# A Minibinder for a Putative Gamma-Glutamylcyclotransferase

The target is a putative gamma-glutamylcyclotransferase from Flavobacteriaceae; the sequence shown may be a single domain of it.

Target sequence: MSSIHYIFSYGTLIDDRVQKALFHRSLENTPDVLPGYRIAEKKMYGRYLVVERTGNPQDSVPGYALAVKEEELTIADTYEGESYERITVKLKSGINAWLYVETGSR

Starting binder sequence: RRNVEARLYLDESDRAVLEIIIDGRRYLFYFDEASREFVSEDDDSSVEIEEDDDGVLSILFRDPRGRIYVFFVFFEPDGDPTAEEARPN

A model of the two together, with the target as the first chain:
């Protein structure tokens, strides 16, 4: 059995149709909250969302913890593309999850 | 407005064509009856297509550089099919 990882998503990875296109299955998901971040919209080359660390303890991002196999992380990385990189964060539930942030933003 | 478009139509020879436009670049895929897949004749790009129970197609497009895009294609009763990208995060 491969290891189970969590991706915290606030975007299109939550969509079952995206999951089936990428992973050929539906992922188990659980509502959760990412504290200390805000969603921002970038308007360069269209519109896409990023999360920004704010340092304000009252800021949070609602979303879902998606359960993926270790090998599926590579697929998710390719889908998110070079504009994003992933870091480990701790969700309000206590789950450690991967979070995609804008490359170079930390 | 949008930097990504997808269209599905028949050409002059009644071949089904999937056209994807990303940032002004055009990618064409033709339906191959033998394989029952849409195939690029122009470059190394590829598509994978799944159909849900409602007849909505989910298209995974891989460009020649290996980037992945996902599109949904919706068939309208009285109009042309429409498409929209599932944008990353």

The structures described here, and every statement about binding, come from computation and not from experiment.

## Strand 5 of the binder, facing H24 and K20

The first candidate carried E50Q, a substitution on strand 5 of the binder, and was compared with the starting design, the first template. E50Q was predicted to leave the binder's hold on the target as it was. In the template, E50 hydrogen-bonded to H24 of the target. Q50 gave up that bond, and its side chain bonded instead to the backbone of K20. One polar contact had replaced another, which may be why little changed. The template stayed the starting design.

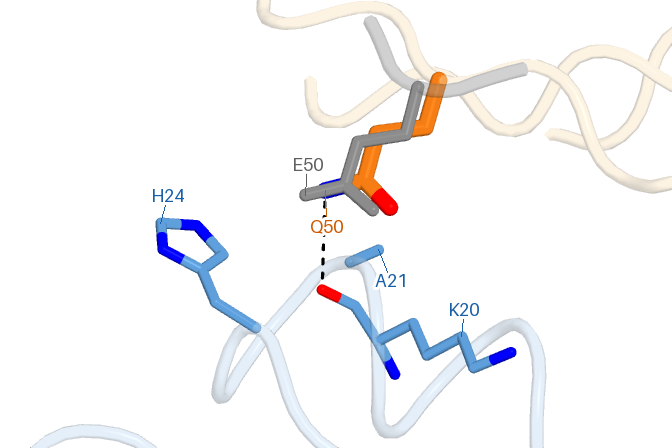
Close-up of E50Q, with the old side chain in gray, the new one in orange, and target residues K20, A21 and H24 in blue. These views use one predicted model apiece and draw its polar contacts as dashes; the discussion ignores those that don't recur across predictions.

The next candidate placed an aromatic residue at the same position: E50Y. The binder bearing it was predicted to stick to the target as well as the template did. The bond from E50 to H24 was gone, and Y50 rested against K20 of the target instead. A tyrosine ring can lie against the long aliphatic part of a lysine, and this contact probably made up for the lost one. The template was again unchanged.

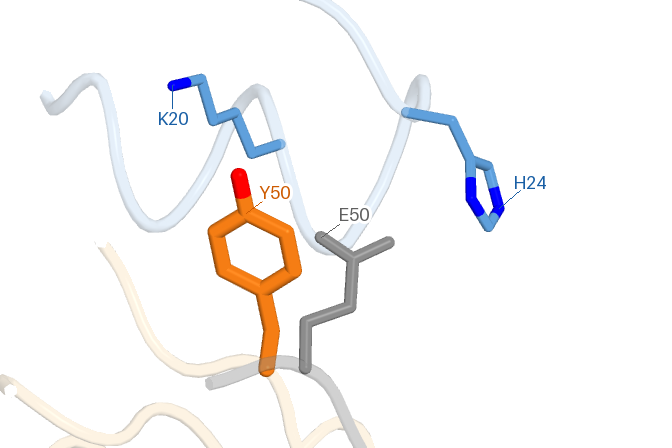
Close-up of E50Y, with target residues K20 and H24.

## Strand 6 near R17, and a loop far from the interface

V56S replaced a nonpolar residue on strand 6 with a small polar one. For this candidate the predicted binding affinity improved. V56 had only grazed R17 of the target, and S56 made no lasting contact at all, so the substituted side chain does not itself explain the gain. The visible change was nearby, where D52 of the binder now lay against R17. That new contact may account for part of the improvement. V56S was carried forward into the template.

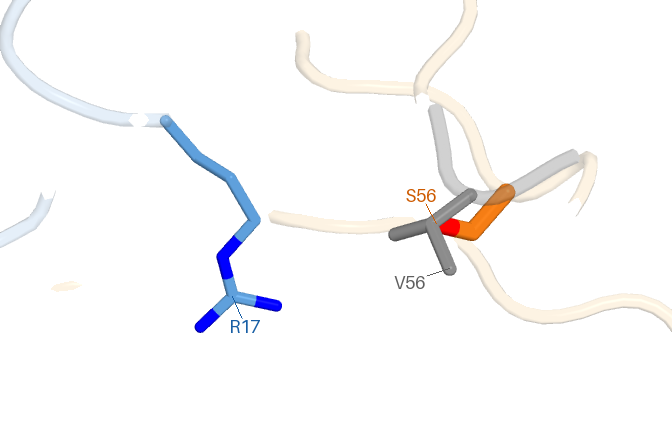
Close-up of V56S, with target residue R17.

S13E put a negative charge on a binder loop. According to the prediction, this candidate bound the target no differently from the template. Neither S13 nor E13 had a lasting contact with the target, so a neutral result is what the model would be expected to give. S13 was kept.

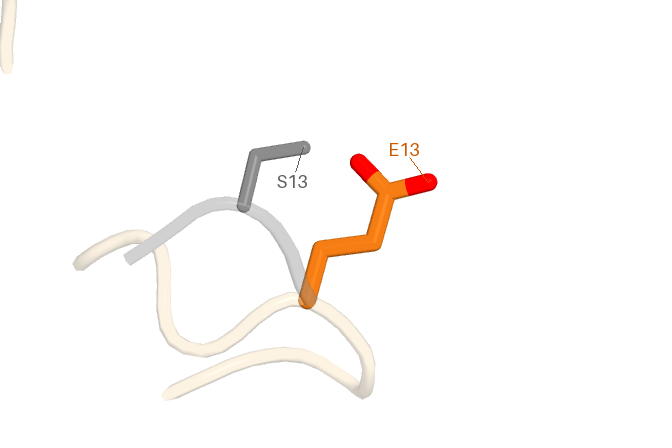
Close-up of S13E, where no target residue is close enough to be drawn.

## Strand 7 and the C-terminal tail

Two substitutions were made together in the next candidate: F72H on strand 7 and N89E at the end of the C-terminal tail. With this pair, the binder appeared in the prediction to bind the target far less tightly. In the template, F72 covered R17 of the target, while N89 touched Y10 and Y84 and made a backbone hydrogen bond to E80. The model did not settle on a reliable placement for the variant, so its new contacts cannot be read. The added acid at position 89 would sit near the acidic E80, a plausible source of repulsion, but the pair does not show which substitution did the harm. The template kept F72 and N89.

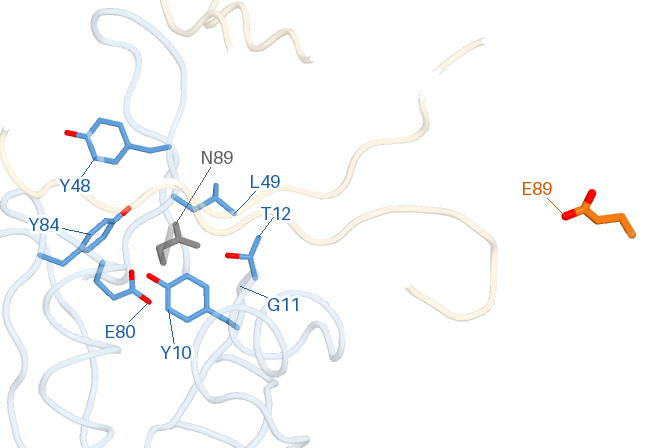
Close-up of N89E, with the variant laid onto the earlier design's pose and target residues Y10, G11, T12, Y48, L49, E80 and Y84.

R87P changed the tail two residues before its end. It was predicted to leave the binder's hold on the target much tighter than the template's. R87 had offered only a backbone hydrogen bond to T12. P87 kept that bond, added another from its backbone to Y79, and lay against T12 and Y48. Elsewhere, R2 of the binder reached Y45 and E50 reached A21, although D52 also came close to D16, which has the same charge. Proline restricts the backbone, and this may have helped to hold the tail in place. R87P joined V56S in the template.

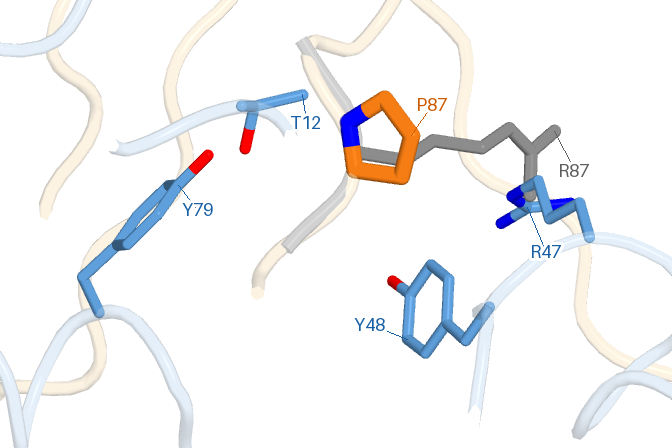
Close-up of R87P, with target residues T12, R47, Y48 and Y79.

## The far side of strand 7, and strand 5 beside D16

F71W enlarged an aromatic residue on strand 7. The binder bearing it was predicted to stick to the target far worse than the template. Neither F71 nor W71 touched the target, so any effect had to be indirect. The contacts from R2 to Y45 and from E50 to A21 disappeared, as did the close approach of D52 to D16. The larger indole may have disturbed the binder's own packing, but the contacts alone do not explain so large a loss. F71 stayed.

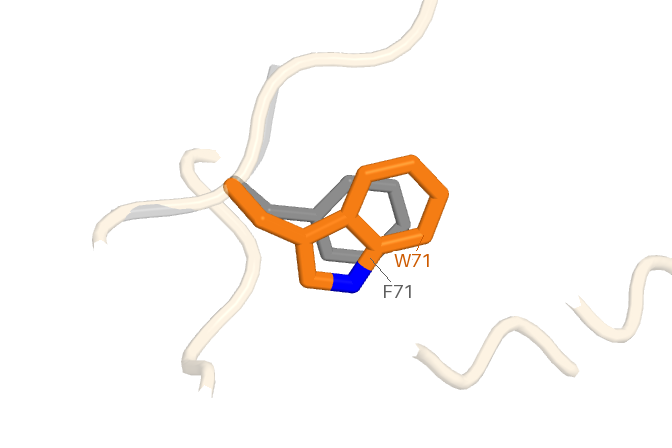
Close-up of F71W, where no target residue is close enough to be drawn.

The next candidate combined N3E, in a loop near the start of the binder, with D52N on strand 5. For this variant the predicted binding affinity improved. Position 3 had no lasting target contact before or after. D52 had lain against R17 and formed a salt bridge with K20, but it also sat close to D16. N52 kept the contact with R17 and lost the salt bridge. Removing the like charge near D16 may have outweighed that loss. Other contacts were lost too: E50 with A21, the D53 salt bridge with K20, and a backbone pairing between I68 and T78. The two substitutions were never separated, so the credit cannot be divided. Both entered the template, alongside V56S and R87P.

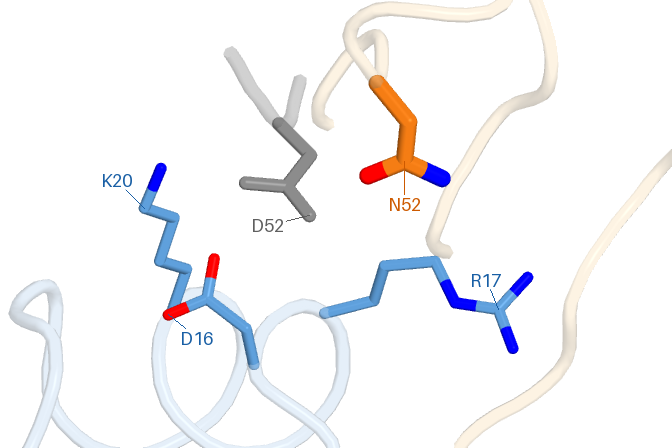
Close-up of D52N, with target residues D16, R17 and K20.

## Strand 7 against R17 and V18

Y30R on strand 3 and F72L on strand 7 were introduced together. According to the prediction, this candidate bound the target far worse than the template. Position 30 had no lasting target contact in either form. F72 had covered both R17 and V18, whereas L72 reached only R17. Around R17 the binder gained a salt bridge from D54, a side-chain hydrogen bond from S58 to the backbone, and a contact from F74. At the tail, E85 lost its hydrogen bond and its packing with Y48, and P88 lost Y79. Leucine's smaller, non-aromatic side chain may cover this patch less well, though the pair leaves the cause open. Neither substitution was kept.

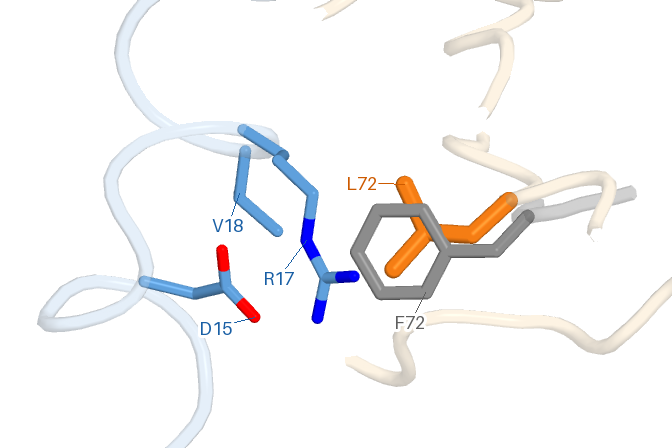
Close-up of F72L from the candidate that also carried Y30R, with target residues D15, R17 and V18.

F72L was then tested alone. With it, the binder appeared in the prediction to bind the target far less tightly. L72 again lost V18 and kept R17. D54 and S58 again gained their polar contacts with R17, E85 again let go of Y48, and P88 lost Y48 as well. F72L is therefore enough by itself to produce a large predicted loss, which fits the idea that the full aromatic ring matters here. The new polar contacts did not compensate. F72 remained in the template.

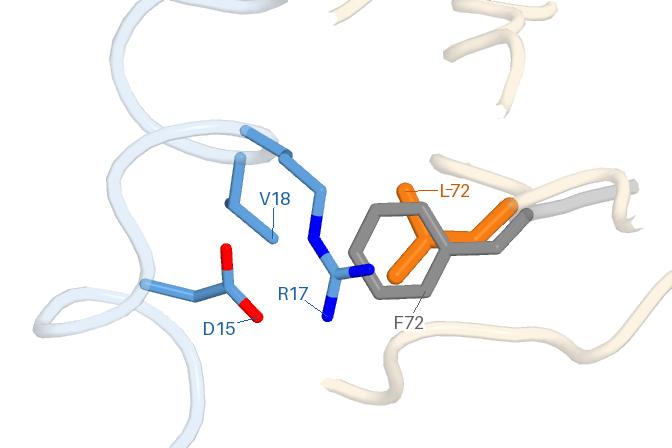
Close-up of F72L alone, with target residues D15, R17 and V18.

## The nonpolar strands and the proline of the tail

The next candidate paired V70A on strand 7 with P88N in the tail. The two were predicted to leave the binder's hold on the target much looser than the template's. V70 had lain against L22 and Y79, and P88 against Y48, Y79, E80 and Y84. No dependable placement emerged for the variant. Both substitutions removed nonpolar surface from positions that met the target, a likely handicap, but their shares cannot be told apart. The template was unchanged.

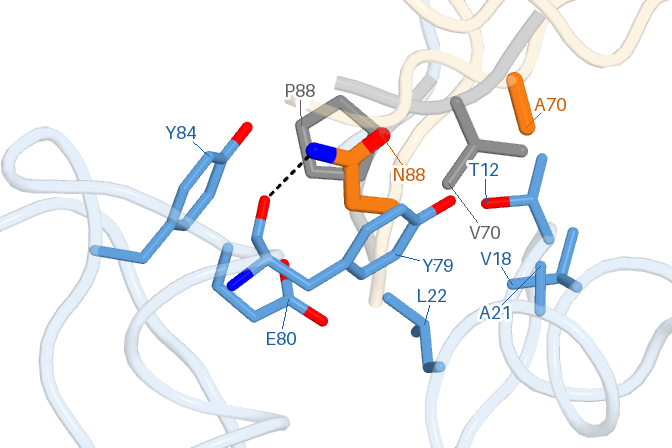
Close-up of V70A and P88N, with target residues T12, V18, A21, L22, Y79, E80 and Y84.

I68A and F72L, both on strand 7, came next. The binder bearing them was predicted to stick to the target far worse than the template. I68 had touched T78 and Y79. A68 kept T78, gained a backbone pairing with it, and lost Y79, as expected of a shorter side chain. L72 again lost V18. D53 formed a salt bridge with K20 and V70 reached A21, but L60 lost L22 and P88 lost Y79. Because F72L alone had already caused a large predicted loss, the effect of I68A remains unknown. Both original residues stayed.

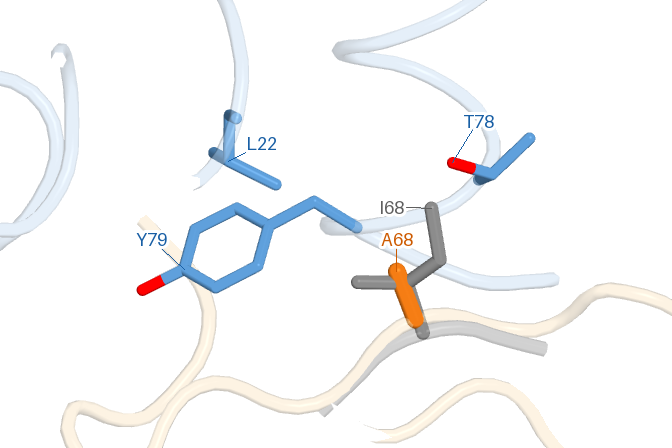
Close-up of I68A, with target residues L22, T78 and Y79.

V70M tested a longer nonpolar side chain on strand 7. For this variant the predicted binding affinity declined sharply. V70 had fitted against L22 and Y79, and the model found no trustworthy position for the methionine variant. The longer chain may simply be too large for the space that valine fills. V70 was retained.

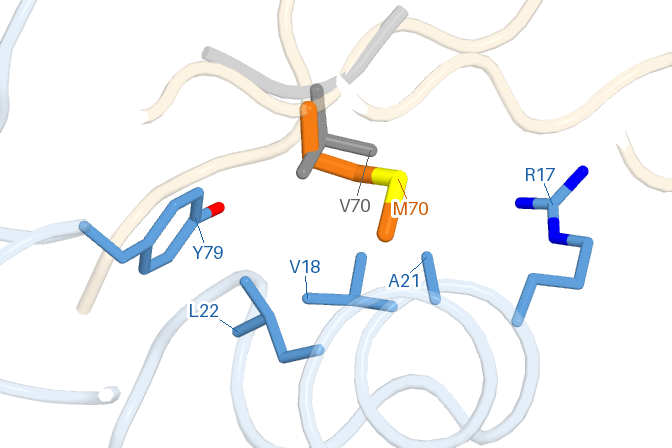
Close-up of V70M, with the variant laid onto the earlier design's pose and target residues R17, V18, A21, L22 and Y79.

L60F made a similar enlargement on strand 6. According to the prediction, this candidate bound the target far worse than the template. L60 had rested against L22 of the target. The variant's placement was too uncertain to interpret, but a bulky ring may not fit where leucine did. L60 was retained.

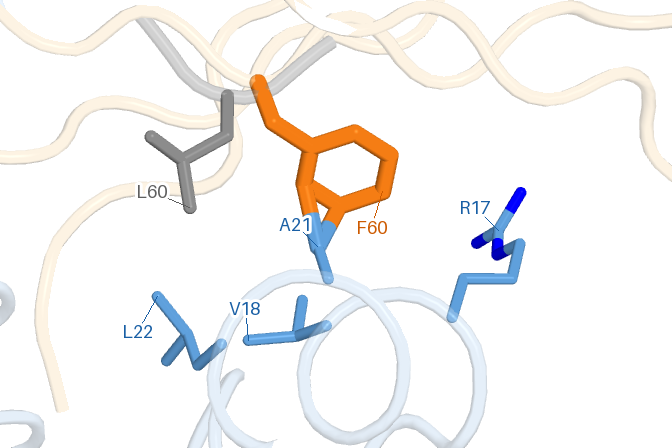
Close-up of L60F, with target residues R17, V18, A21 and L22.

F72M on strand 7 and P88M in the tail were combined in the next candidate. With both, the binder appeared in the prediction to bind the target far less tightly. F72 had covered R17 and V18, and P88 had met Y48, Y79, E80 and Y84. Again the variant had no reliable placement. Methionine is nonpolar but lacks an aromatic ring, which may have counted against it at position 72. The part played by P88M cannot be isolated. The template did not change.

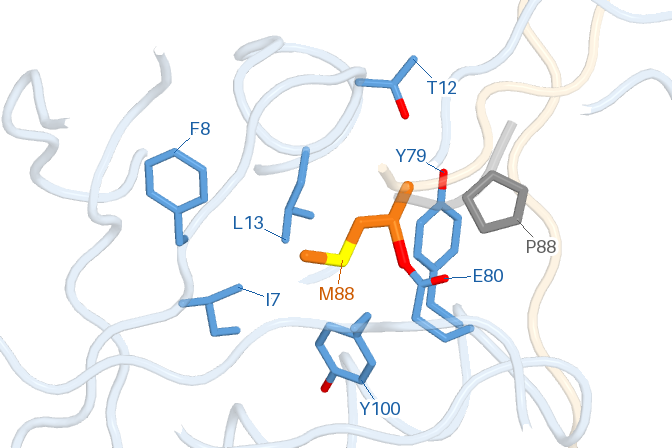
Close-up of P88M, with target residues I7, F8, T12, L13, Y79, E80 and Y100.

## The end of the tail

R62Q on strand 6 was combined with N89W at the last residue. The pair was predicted to leave the binder's hold on the target much looser than the template's. R62 had only brushed T78. N89 was far more engaged: its backbone bonded to S9, T12, L13 and E80, its side chain bonded to Y10 and to the backbone of L49, and it also lay against Y10 and Y84. The variant could not be placed with confidence. Tryptophan lacks asparagine's compact amide, so it probably could not reproduce those side-chain bonds, though R62Q may have contributed. R62 and N89 stayed.

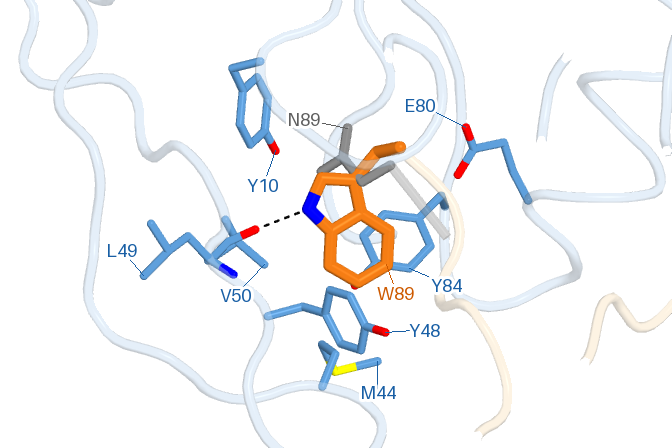
Close-up of N89W, with target residues Y10, M44, Y48, L49, V50, E80 and Y84.

## Strand 6 beside R17, and position 87 again

S58Y put a large aromatic residue on strand 6. The binder bearing it was predicted to stick to the target far worse than the template. S58 had lightly met R17 and A21, while Y58 lay firmly against R17, and the whole binder shifted on the target. E50 gained a salt bridge with R17, and I68 reached A21 and L22. In exchange, R2 lost Y45, N52 lost R17 and L60 lost L22. The bulkier side chain may have forced the shift. S58 was kept.

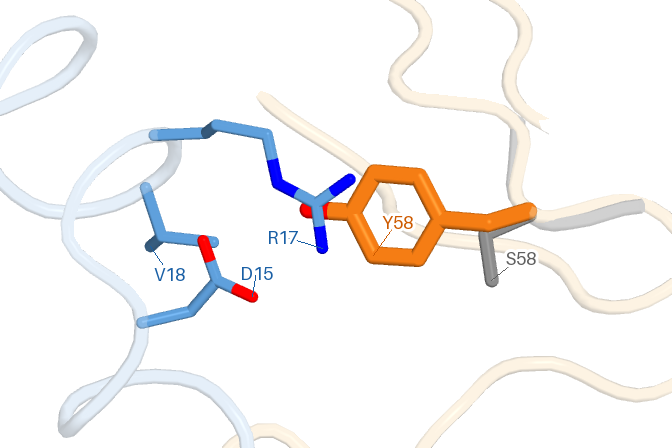
Close-up of S58Y, with the old binder laid onto the new pose and target residues D15, R17 and V18.

P87L returned to the tail. For this variant the predicted binding affinity declined, a clear loss but not a large one. L87 kept the backbone bond to T12 and touched R47 and Y48, but it lost the backbone bond to Y79 and the packing against T12. R2 gained Y48, while E85 lost its packing there, P88 lost Y84, and N89 lost its bond to the backbone of L49. Leucine is nonpolar too, but it does not restrict the backbone as proline does, which may explain the looser tail. P87 was retained.

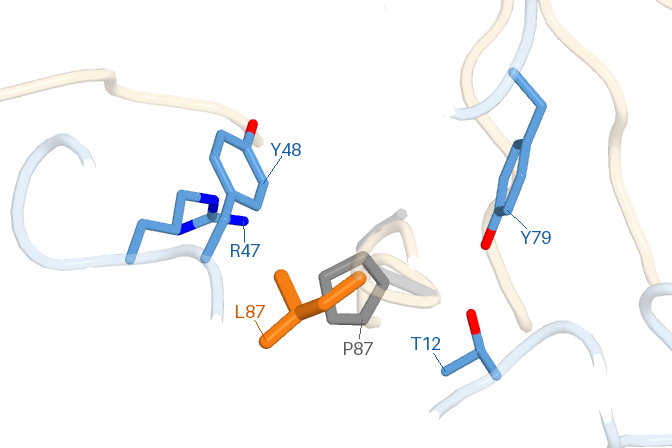
Close-up of P87L, with target residues T12, R47, Y48 and Y79.

## The complete interface

The best design overall was the template holding V56S, R87P, N3E and D52N. It was predicted to bind far better than the starting design, and its modelled interface was a confident one.

Final binder sequence: RREVEARLYLDESDRAVLEIIIDGRRYLFYFDEASREFVSEDDDSSVEIEENDDGSLSILFRDPRGRIYVFFVFFEPDGDPTAEEAPPN

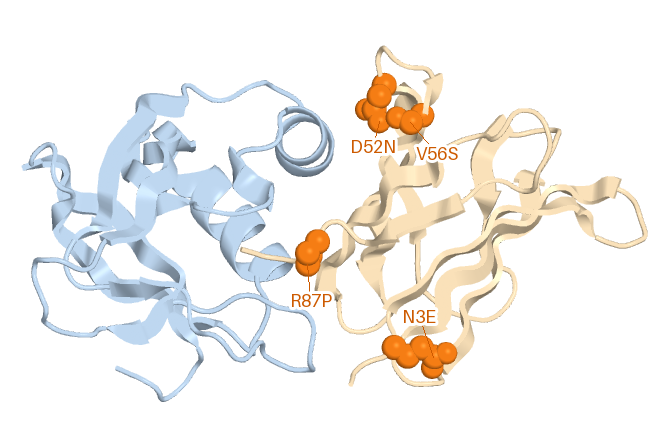
The whole final complex, with the target in pale blue, the binder in pale orange, and the side chains that differ from the start shown as orange spheres.

## What this target wants from a binder

The predictions favor a nonpolar strand surface joined to a well-held tail. At position 72, facing R17 and V18, they favor phenylalanine: leucine alone was much worse, and histidine and methionine failed in pairs. Position 70, against L22 and Y79, favors valine. Methionine was much worse there, and alanine fared badly alongside P88N. Position 60, against L22, favors leucine over phenylalanine. I68 meets T78 and Y79, but its importance was not isolated.

In the tail, position 87 favors proline over both arginine and leucine. P88 and N89 make many contacts, and every candidate that altered either was predicted to be much worse, but always with a second substitution present. Keeping them is the cautious choice.

Around the charged helix residues, a neutral asparagine at position 52 looks preferable to an acid near D16, though N3E accompanied it. Position 56 favors a small serine over valine, and position 58 favors serine over a bulky tyrosine. Position 50 appears tolerant, and S13E made no difference.

The predictions advise against extra bulk on strands 6 and 7, even at F71, which never touches the target. They also caution against counting contacts: several losing candidates gained new salt bridges or hydrogen bonds while losing the fit of the nonpolar strands and the tail.